The nanobody covered a patch of a bacterial PIN domain protein where loops and strands met the C-terminal helix, and where hydrophobic side chains lay among charged ones. All structures and outcomes described here were computed: they are plausible predictions, untested by experiment.

Target sequence: MTRVVLDTNIFISAILSPKSKAASIVKLVLDGKLHLVIAPAMWKELYAVLQYPKLQTLMKGNDVSMDEVKDLLYKIERIAITVPGAKKVDRTKKDVSDNMFLASAVEGKADFIVSGDSHLKEVKAFQGVEIVSPDVFIKMVRRE

Starting nanobody: EVQLVESGGGLVQAGGSLRLSCVASGITVESSALAWYRQPPGNERDWVATIVDDYINYADSVKGRFTVSRDNAKNTLYLQMNSLEPEDTATYYCWDRIRRIWGQGTLVTVSS

A model of the two together, with the target as the first chain:
């Protein structure tokens, strides 16, 4: 089964836009078609972003309740592969938080990191992990 | 059974060209997510290129020198390698990204 790390913005986009490509990827995780790799620091970042007033306003404007978000995240947490995300990686100098995604992917033996972030995509590949956009990733997984 | 068989490796002088082939069976190259990897002597496998549908991407070290293509009639993936350098010396592997299947590899040696 394909193992994947998803950046924080994939989860946010999926929450705000159920018909988005990001939502399709999260649905594949929930359906057991993909195995999510995640670290405690990624959960911390996601929960912090969900507390931002701007995001809560966007959720209200899109009729997304916090209870629905909590239910989703609970389901994901129960099926995800949890890794420490603490391995030292000095691959990108522009954003130290990108190293968390690389470390977690290596620790969890992920096949992909799915990200729209240009800093992560500039890495392209790292220790057997390929970094791809959501658009490219969907093309790959539809081959099953 | 899915099988990938690489060929076309050999000894070539720096500045030369070589074309590698990856013949597939049990899958269709046209509809697959495939990649080229290489393993320099004594080192880990490095990503070279990925192809899926109309999307193609290359490692920075080979961009502009290497080209991936398909021949759907022969169910074959190609890697055209131009302007070869000694640092390109490696065993080259074809890889099915989703099915997680490697070929046996083909050795390319670039001499000075």
């Amino acid at each position: 089964m394909t193992r994947v790390v998803l950046d924080t913005n994939i989860f946010i986009s999926a929450i705000l836009s159920p018909k988005s490509k990001a939502a399709s990827i999260v649905k594949l995780v929930l359906d057991g078609k993909l195995h999510l790799v995640i670290a405690p620091a990624m959960w911390k970042e996601l929960y912090a972003v969900l507390q931002y007033p701007k995001l809560q306003t966007l959720m209200k404007g899109n009729d997304v309740s916090m209870d629905e978000v909590k239910d989703l995240l609970y389901k994901i947490e129960r099926i995800a592969i949890t890794v420490p995300g603490a391995k030292k990686v000095d691959r990108t100098k522009k954003d130290v938080s990108d190293n968390m995604f690389l470390a977690s992917a290596v620790e969890g033996k992920a096949d992909f990191i799915v990200s729209g972030d240009s800093h992560l995509k500039e890495v392209k590949a790292f220790q057997g992990v390929e970094i791809v956009s959501p658009d490219v990733f969907i093309k790959m997984v539809r081959r099953e | 059974e899915v099988q990938l068989v690489e060929s076309g490796g050999g000894l070539v002088q720096a500045g030369g060209s070589l074309r590698l082939s990856c013949v597939a069976s049990g899958i269709t190259v046209e509809s697959s997510a495939l990649a080229w990897y290489r393993q320099p002597p004594g080192n880990e496998r490095d990503w070279v290129a990925t192809i899926v549908d109309d999307y193609i991407n290359y490692a920075d070290s080979v961009k502009g020198r290497f080209t991936v293509s398909r021949d759907n009639a022969k169910n074959t993936l190609y890697l055209q390698m131009n302007s070869l350098e000694p640092e390109d010396t490696a065993t080259y592997y074809c890889w099915d990204r989703i099915r997680r299947i490697w070929g046996q590899g083909t050795l390319v040696t670039v001499s000075s």

Numbering ran sequentially along each chain, without an antibody scheme. At the start, the binder's Ala33, Val52 and Ile98 gathered around target Met140, while its Thr50 and Arg97 bonded with target Glu130. Salt bridges joined binder Asp53, Asp54, Asp60 and Arg100 to target Arg143, Lys139, Lys124 and Asp111, respectively. Every mutation was in the binder, and each design was compared with the parent sequence, the best found up to that point.

## Design 1: Asp54Pro

Asp54Pro came out behind in the prediction. The CDR2 aspartate had paired with target Lys139, and the mutant could not be placed reliably. Proline removed the charge and restricted the backbone, either of which might have been responsible.

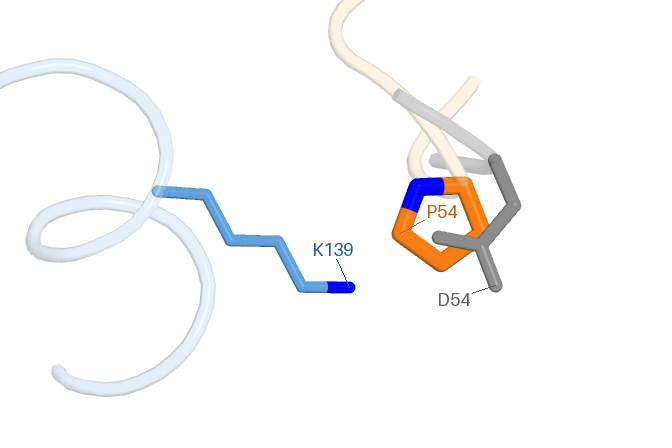
Asp54Pro overlaid on the parent pose near target Lys139, with the old side chain gray, the new one orange and target residues blue. Only one of the repeated predictions is pictured each time, with dashes for its possible hydrogen bonds; the text counts only contacts that most of the models share.

## Design 2: Thr50Lys and Ile98Met

With Thr50Lys and Ile98Met, predicted affinity fell. Thr50 in CDR2 had hydrogen-bonded to target Glu130, and Ile98 in CDR3 had rested against target Met140 and Glu144. The longer, more flexible replacements may have fitted poorly, but their contacts were uncertain.

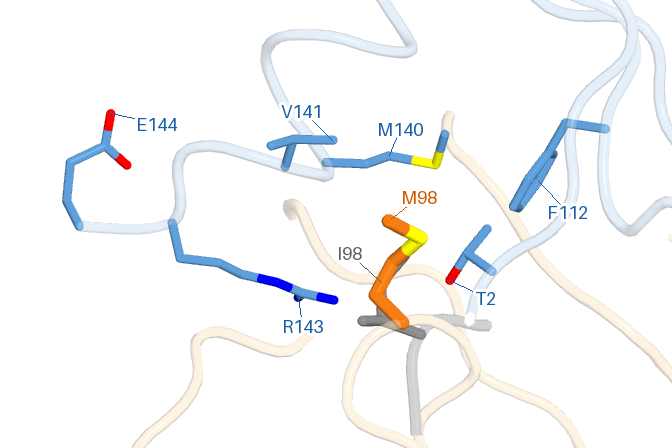
Ile98Met with target Phe112, Met140 and Glu144.

## Design 3: Tyr55Phe

Tyr55Phe weakened the modelled interaction. The CDR2 tyrosine had leaned on target Val136, and phenylalanine yielded no dependable pose. Only the hydroxyl was removed, so that hydrophobic contact did not explain the loss.

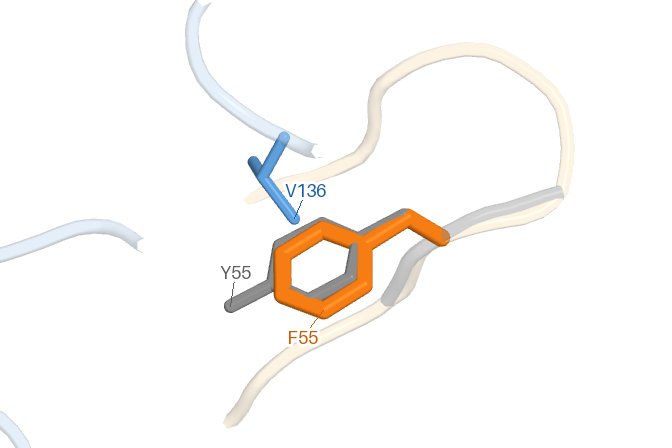
Tyr55Phe overlaid on the parent pose beside target Val136.

## Design 4: Tyr55Asn

Tyr55Asn was less likely to bind, by the model. A short amide replaced the ring that had met target Val136, and the binder's placement became unclear. Losing that contact may have mattered in the starting pose, although phenylalanine had shown that a ring alone was insufficient.

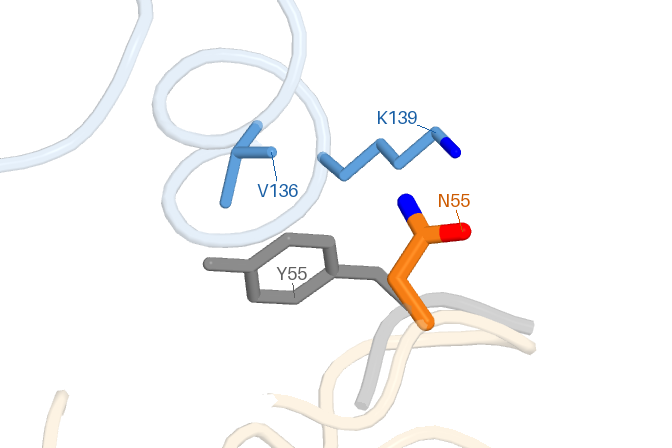
Tyr55Asn overlaid on the parent pose near target Val136 and Lys139.

## Design 5: Ser31Asn and Tyr55Gly

Ser31Asn with Tyr55Gly left predicted affinity about the same, and the parent sequence was retained. Ser31 in CDR1 had grazed target Arg143; in a different pose, Asn31 lay against target Lys139. Gly55 gave up target Val136 and found no lasting partner, a loss the new arrangement may have offset.

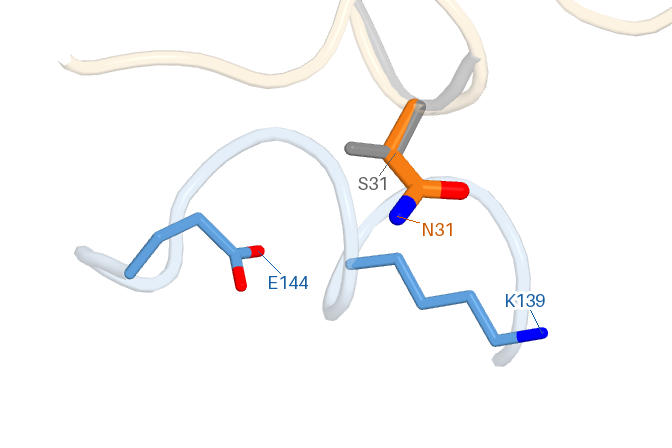
Ser31Asn near target Lys139 and Glu144, with the parent overlaid on the new pose.

## Design 6: Val52Ile and Ile98Val

Val52Ile and Ile98Val together came out about level in the prediction and were not kept. Both original residues had touched target Met140, whereas Ile52 now met target Lys75 and Val98 met target Arg78. Because the pose differed, the tie said little about these side chains at the original site.

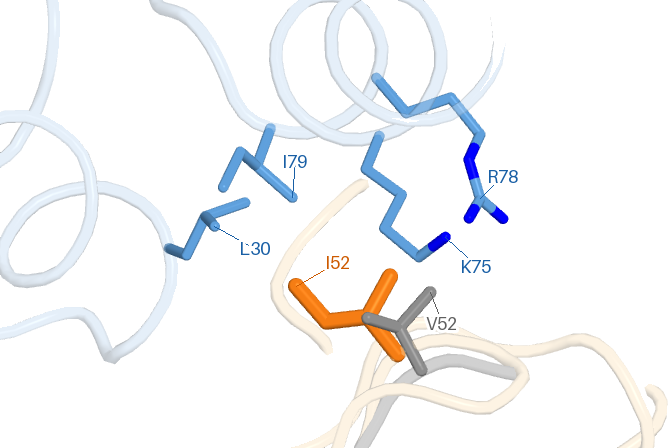
Val52Ile near target Lys75 and Arg78, with the parent overlaid on the new pose.

## Design 7: Ser31Trp and Ile98Gln

The modelled interaction got weaker with Ser31Trp and Ile98Gln. A bulky ring replaced the serine near target Arg143, and a polar amide replaced the isoleucine on target Met140. No trustworthy arrangement emerged, and neither mutation could be singled out.

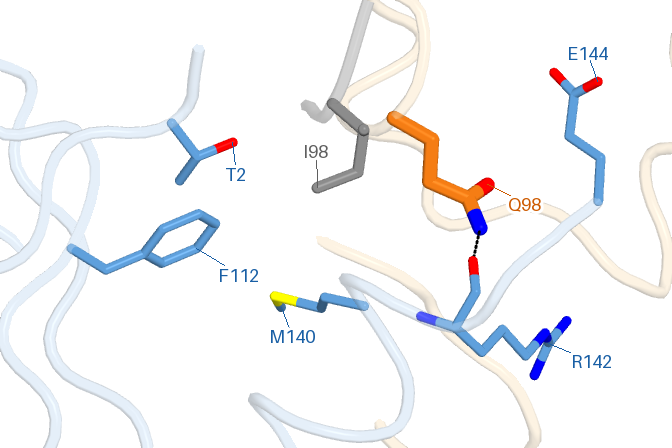
Ile98Gln with target Phe112, Met140 and Glu144.

## Design 8: Ile98Asp

Ile98Asp lowered predicted affinity. Isoleucine had contacted target Met140 and Glu144, while the aspartate's partners could not be established. A carboxylate probably suited neither the nonpolar methionine nor the like-charged glutamate.

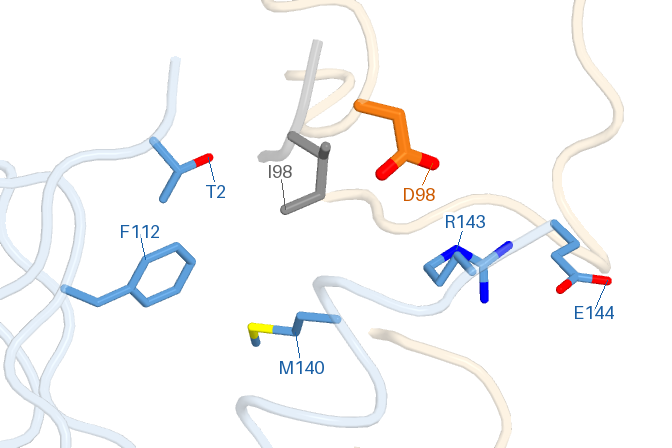
Ile98Asp with target Phe112, Met140, Arg143 and Glu144.

## Design 9: Asp53Tyr

Asp53Tyr fell behind the parent sequence in the prediction. This CDR2 aspartate had formed a salt bridge with target Arg143, which a neutral tyrosine could not reproduce. That loss was a likely cause, though the mutant's pose remained unresolved.

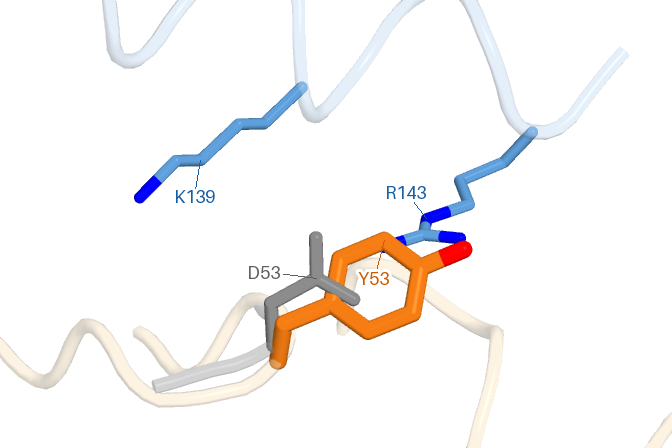
Asp53Tyr overlaid on the parent pose near target Lys139 and Arg143.

## Design 10: Ala33Gly

By the model, Ala33Gly made binding less likely. The CDR1 alanine had nestled against target Met140, and without it the binder had no well-defined position. Glycine removed a methyl group and may also have loosened the backbone.

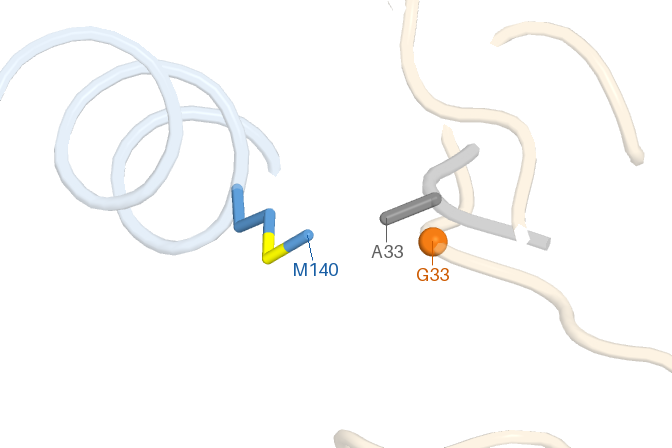
Ala33Gly beside target Met140.

## Design 11: Val52Ser and Arg100Ile

Predicted affinity dropped with Val52Ser and Arg100Ile. Val52 had lain against target Lys139 and Met140, and Arg100 in CDR3 had paired with target Asp111. The mutant, which could not be located with certainty, sacrificed both nonpolar surface and a charge, so either could have mattered.

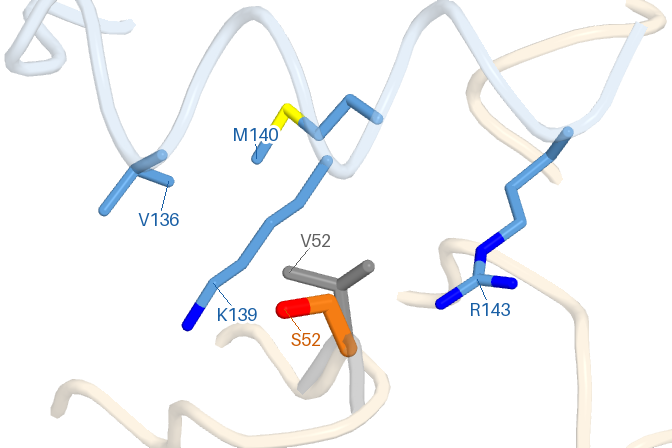
Val52Ser overlaid on the parent pose near target Val136, Lys139 and Met140.

## Design 12: Thr50Lys

Thr50Lys alone gave a weaker modelled interaction. Lysine might in principle have replaced threonine's hydrogen bond to target Glu130 with a salt bridge, but no reliable complex appeared. Its length may have outweighed its complementary charge.

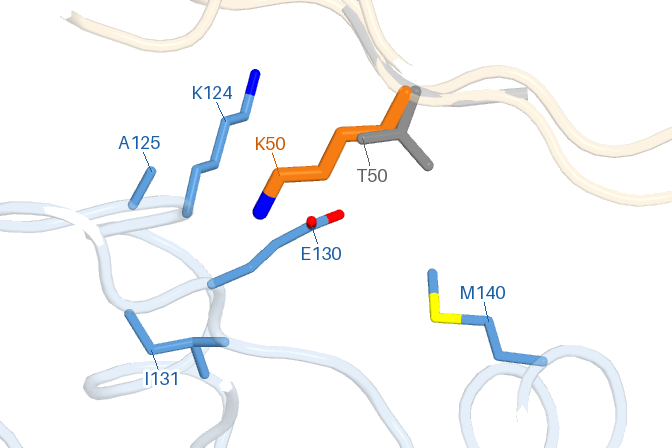
Thr50Lys overlaid on the parent pose near target Lys124, Glu130 and Met140.

## Design 13: Val52Trp

The prediction put Val52Trp behind the parent sequence. Valine had fitted against target Lys139 and Met140, whereas tryptophan left the pose in doubt. Its fused rings may have been too large for the space available in this arrangement.

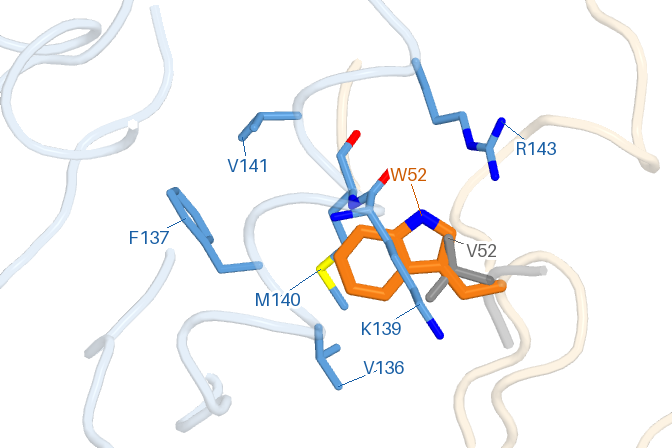
Val52Trp overlaid on the parent pose near target Val136, Lys139 and Met140.

## Design 14: Ser31Ala and Arg97Lys

With Ser31Ala and Arg97Lys, predicted affinity rose, and this design became the parent sequence. Where serine had only brushed target Arg143, Ala31 settled against it and made a hydrogen bond through its own backbone. In CDR3, Lys97 still lay along target Phe112 and Glu130, but exchanged arginine's salt bridge with Glu130 for hydrogen bonds to the backbone of target Asp111 and Gly128. Lysine's compact ammonium group may have suited those carbonyls.

The pose also shifted. Binder Trp47 gained target Gln127 and Gly128 while leaving Lys124, and binder Asn57 reached target Ala125. Binder Ala33 and Val52 lost touch with target Met140 and Lys139, respectively. Neither mutation could be credited alone.

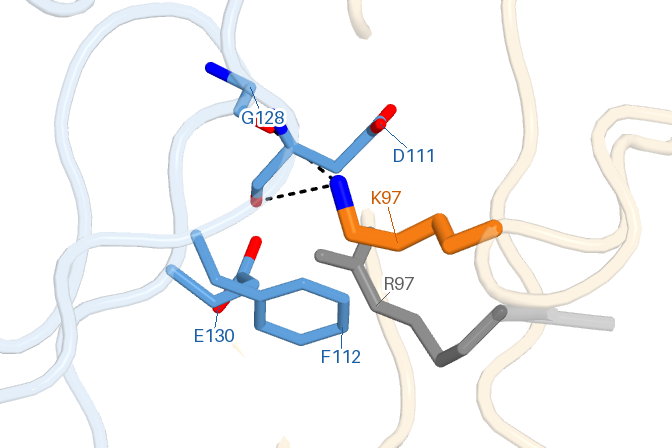
Arg97Lys with target Asp111, Phe112, Gly128 and Glu130.

## Design 15: Arg99Asp and Arg100Leu

Arg99Asp and Arg100Leu came out far behind in the prediction. Arg99 had lacked a consistent partner, but Arg100 had touched target Met1 and paired with target Asp111, despite the like charge of target Arg3 nearby. The mutant's pose was unreliable. Losing the salt bridge and adding negative charge near acidic target residues were both plausible causes.

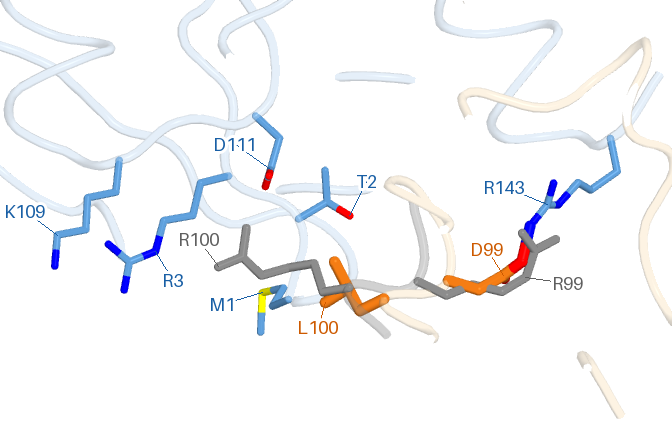
Arg99Asp and Arg100Leu with target Met1, Arg3, Asp111 and Arg143.

## Design 16: Tyr55Gln

Tyr55Gln strengthened the modelled interaction and was carried forward. In the shifted pose, tyrosine had rested on target Lys124, which glutamine only skimmed. Elsewhere, binder Asp53 gained a salt bridge with target Lys139, and binder Arg100 came against target Arg3. Glutamine's own contact did not explain the gain, which may have been indirect. The earlier mutations here had started from another pose, with Tyr55 on target Val136.

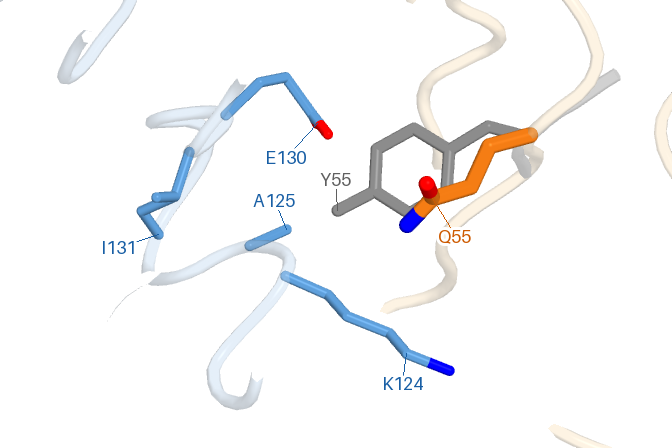
Tyr55Gln with target Lys124, Ala125, Glu130 and Ile131.

## Design 17: Val52Tyr

Val52Tyr was more likely to bind, by the model, and became the parent sequence. Tyrosine kept valine's contacts with target Glu130 and Met140 and extended to target Val132 and Val136. Its ring probably covered this hydrophobic patch more fully. Tryptophan, which had fared worse, was larger and had been tried before the pose shifted.

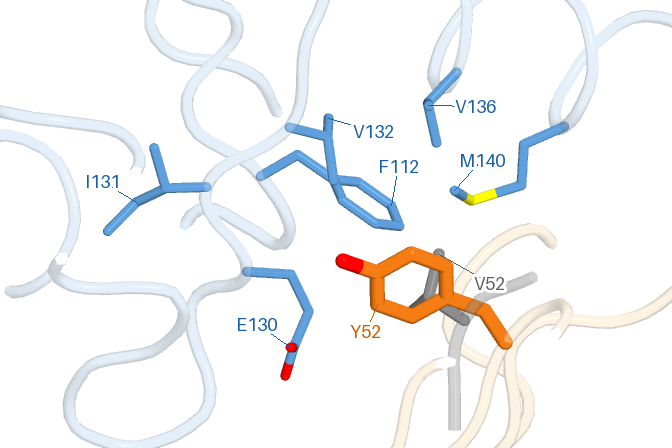
Val52Tyr with target Glu130, Val132, Val136 and Met140.

## Design 18: Ser32Ile and Tyr52Ile

Ser32Ile with Tyr52Ile sent predicted affinity sharply down, and neither was kept. Position 32 in CDR1 had no stable target contact before or after. Ile52 retained target Glu130 and Met140 but no longer reached Val132 or Val136, and binder Arg100 stopped resting on target Arg3. The missing ring was the likelier cause, although an indirect effect of Ile32 could not be excluded.

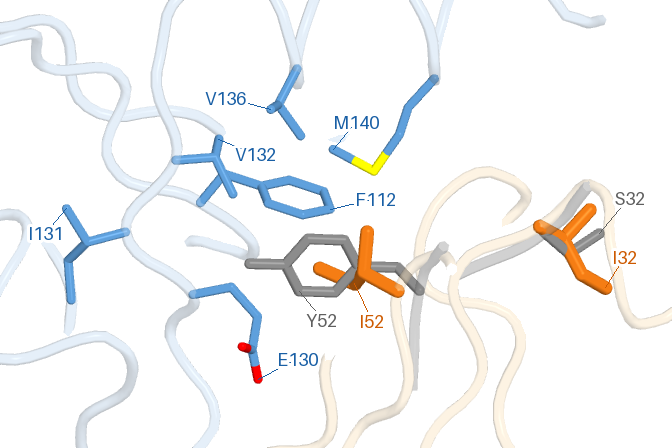
Tyr52Ile and Ser32Ile with target Glu130, Val132, Val136 and Met140.

## What the target wanted

The best was design 17, which carried Ser31Ala, Val52Tyr, Tyr55Gln and Arg97Lys. It came out far ahead of the starting nanobody in the prediction, with a confidently modelled interface.

Final sequence: EVQLVESGGGLVQAGGSLRLSCVASGITVEASALAWYRQPPGNERDWVATIYDDQINYADSVKGRFTVSRDNAKNTLYLQMNSLEPEDTATYYCWDKIRRIWGQGTLVTVSS

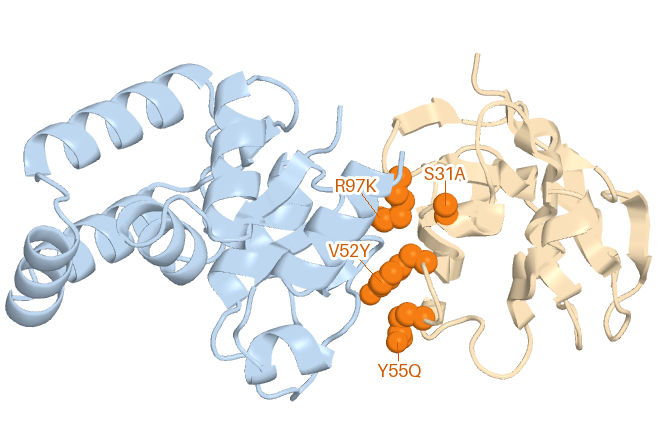
The final complex, with the target pale blue, the binder pale orange and side chains that differ from the start as orange spheres.

The predictions favored hydrophobic cover for target Met140, supplied by binder Tyr52, Ile98 and Ala33, whose contact was present again in the final complex. Tyrosine at 52 also spanned target Val132 and Val136, and isoleucine at 98 reached target Phe112. The binder's framework Trp47 covered the target loop at Ala125, Gln127 and Gly128.

Around this core, they favored well-matched polar groups. The binder's short Thr50 and Asn57 hydrogen-bonded to target Glu130, while Lys97, introduced with Ala31, engaged the backbone of target Asp111 and Gly128. Binder Asp53, Arg99 and Arg100 complemented the charges of target Arg143, Glu144 and Asp111, respectively. Glutamine was preferred to tyrosine at binder position 55 in the shifted pose.

The binder changes to avoid, at least in the poses tried, were glycine at 33, lysine at 50, tryptophan at 52, tyrosine at 53, proline at 54, phenylalanine or asparagine at 55, and aspartate at 98. The largest predicted losses came from replacing Arg99 and Arg100 together, and from putting isoleucine at both 32 and 52.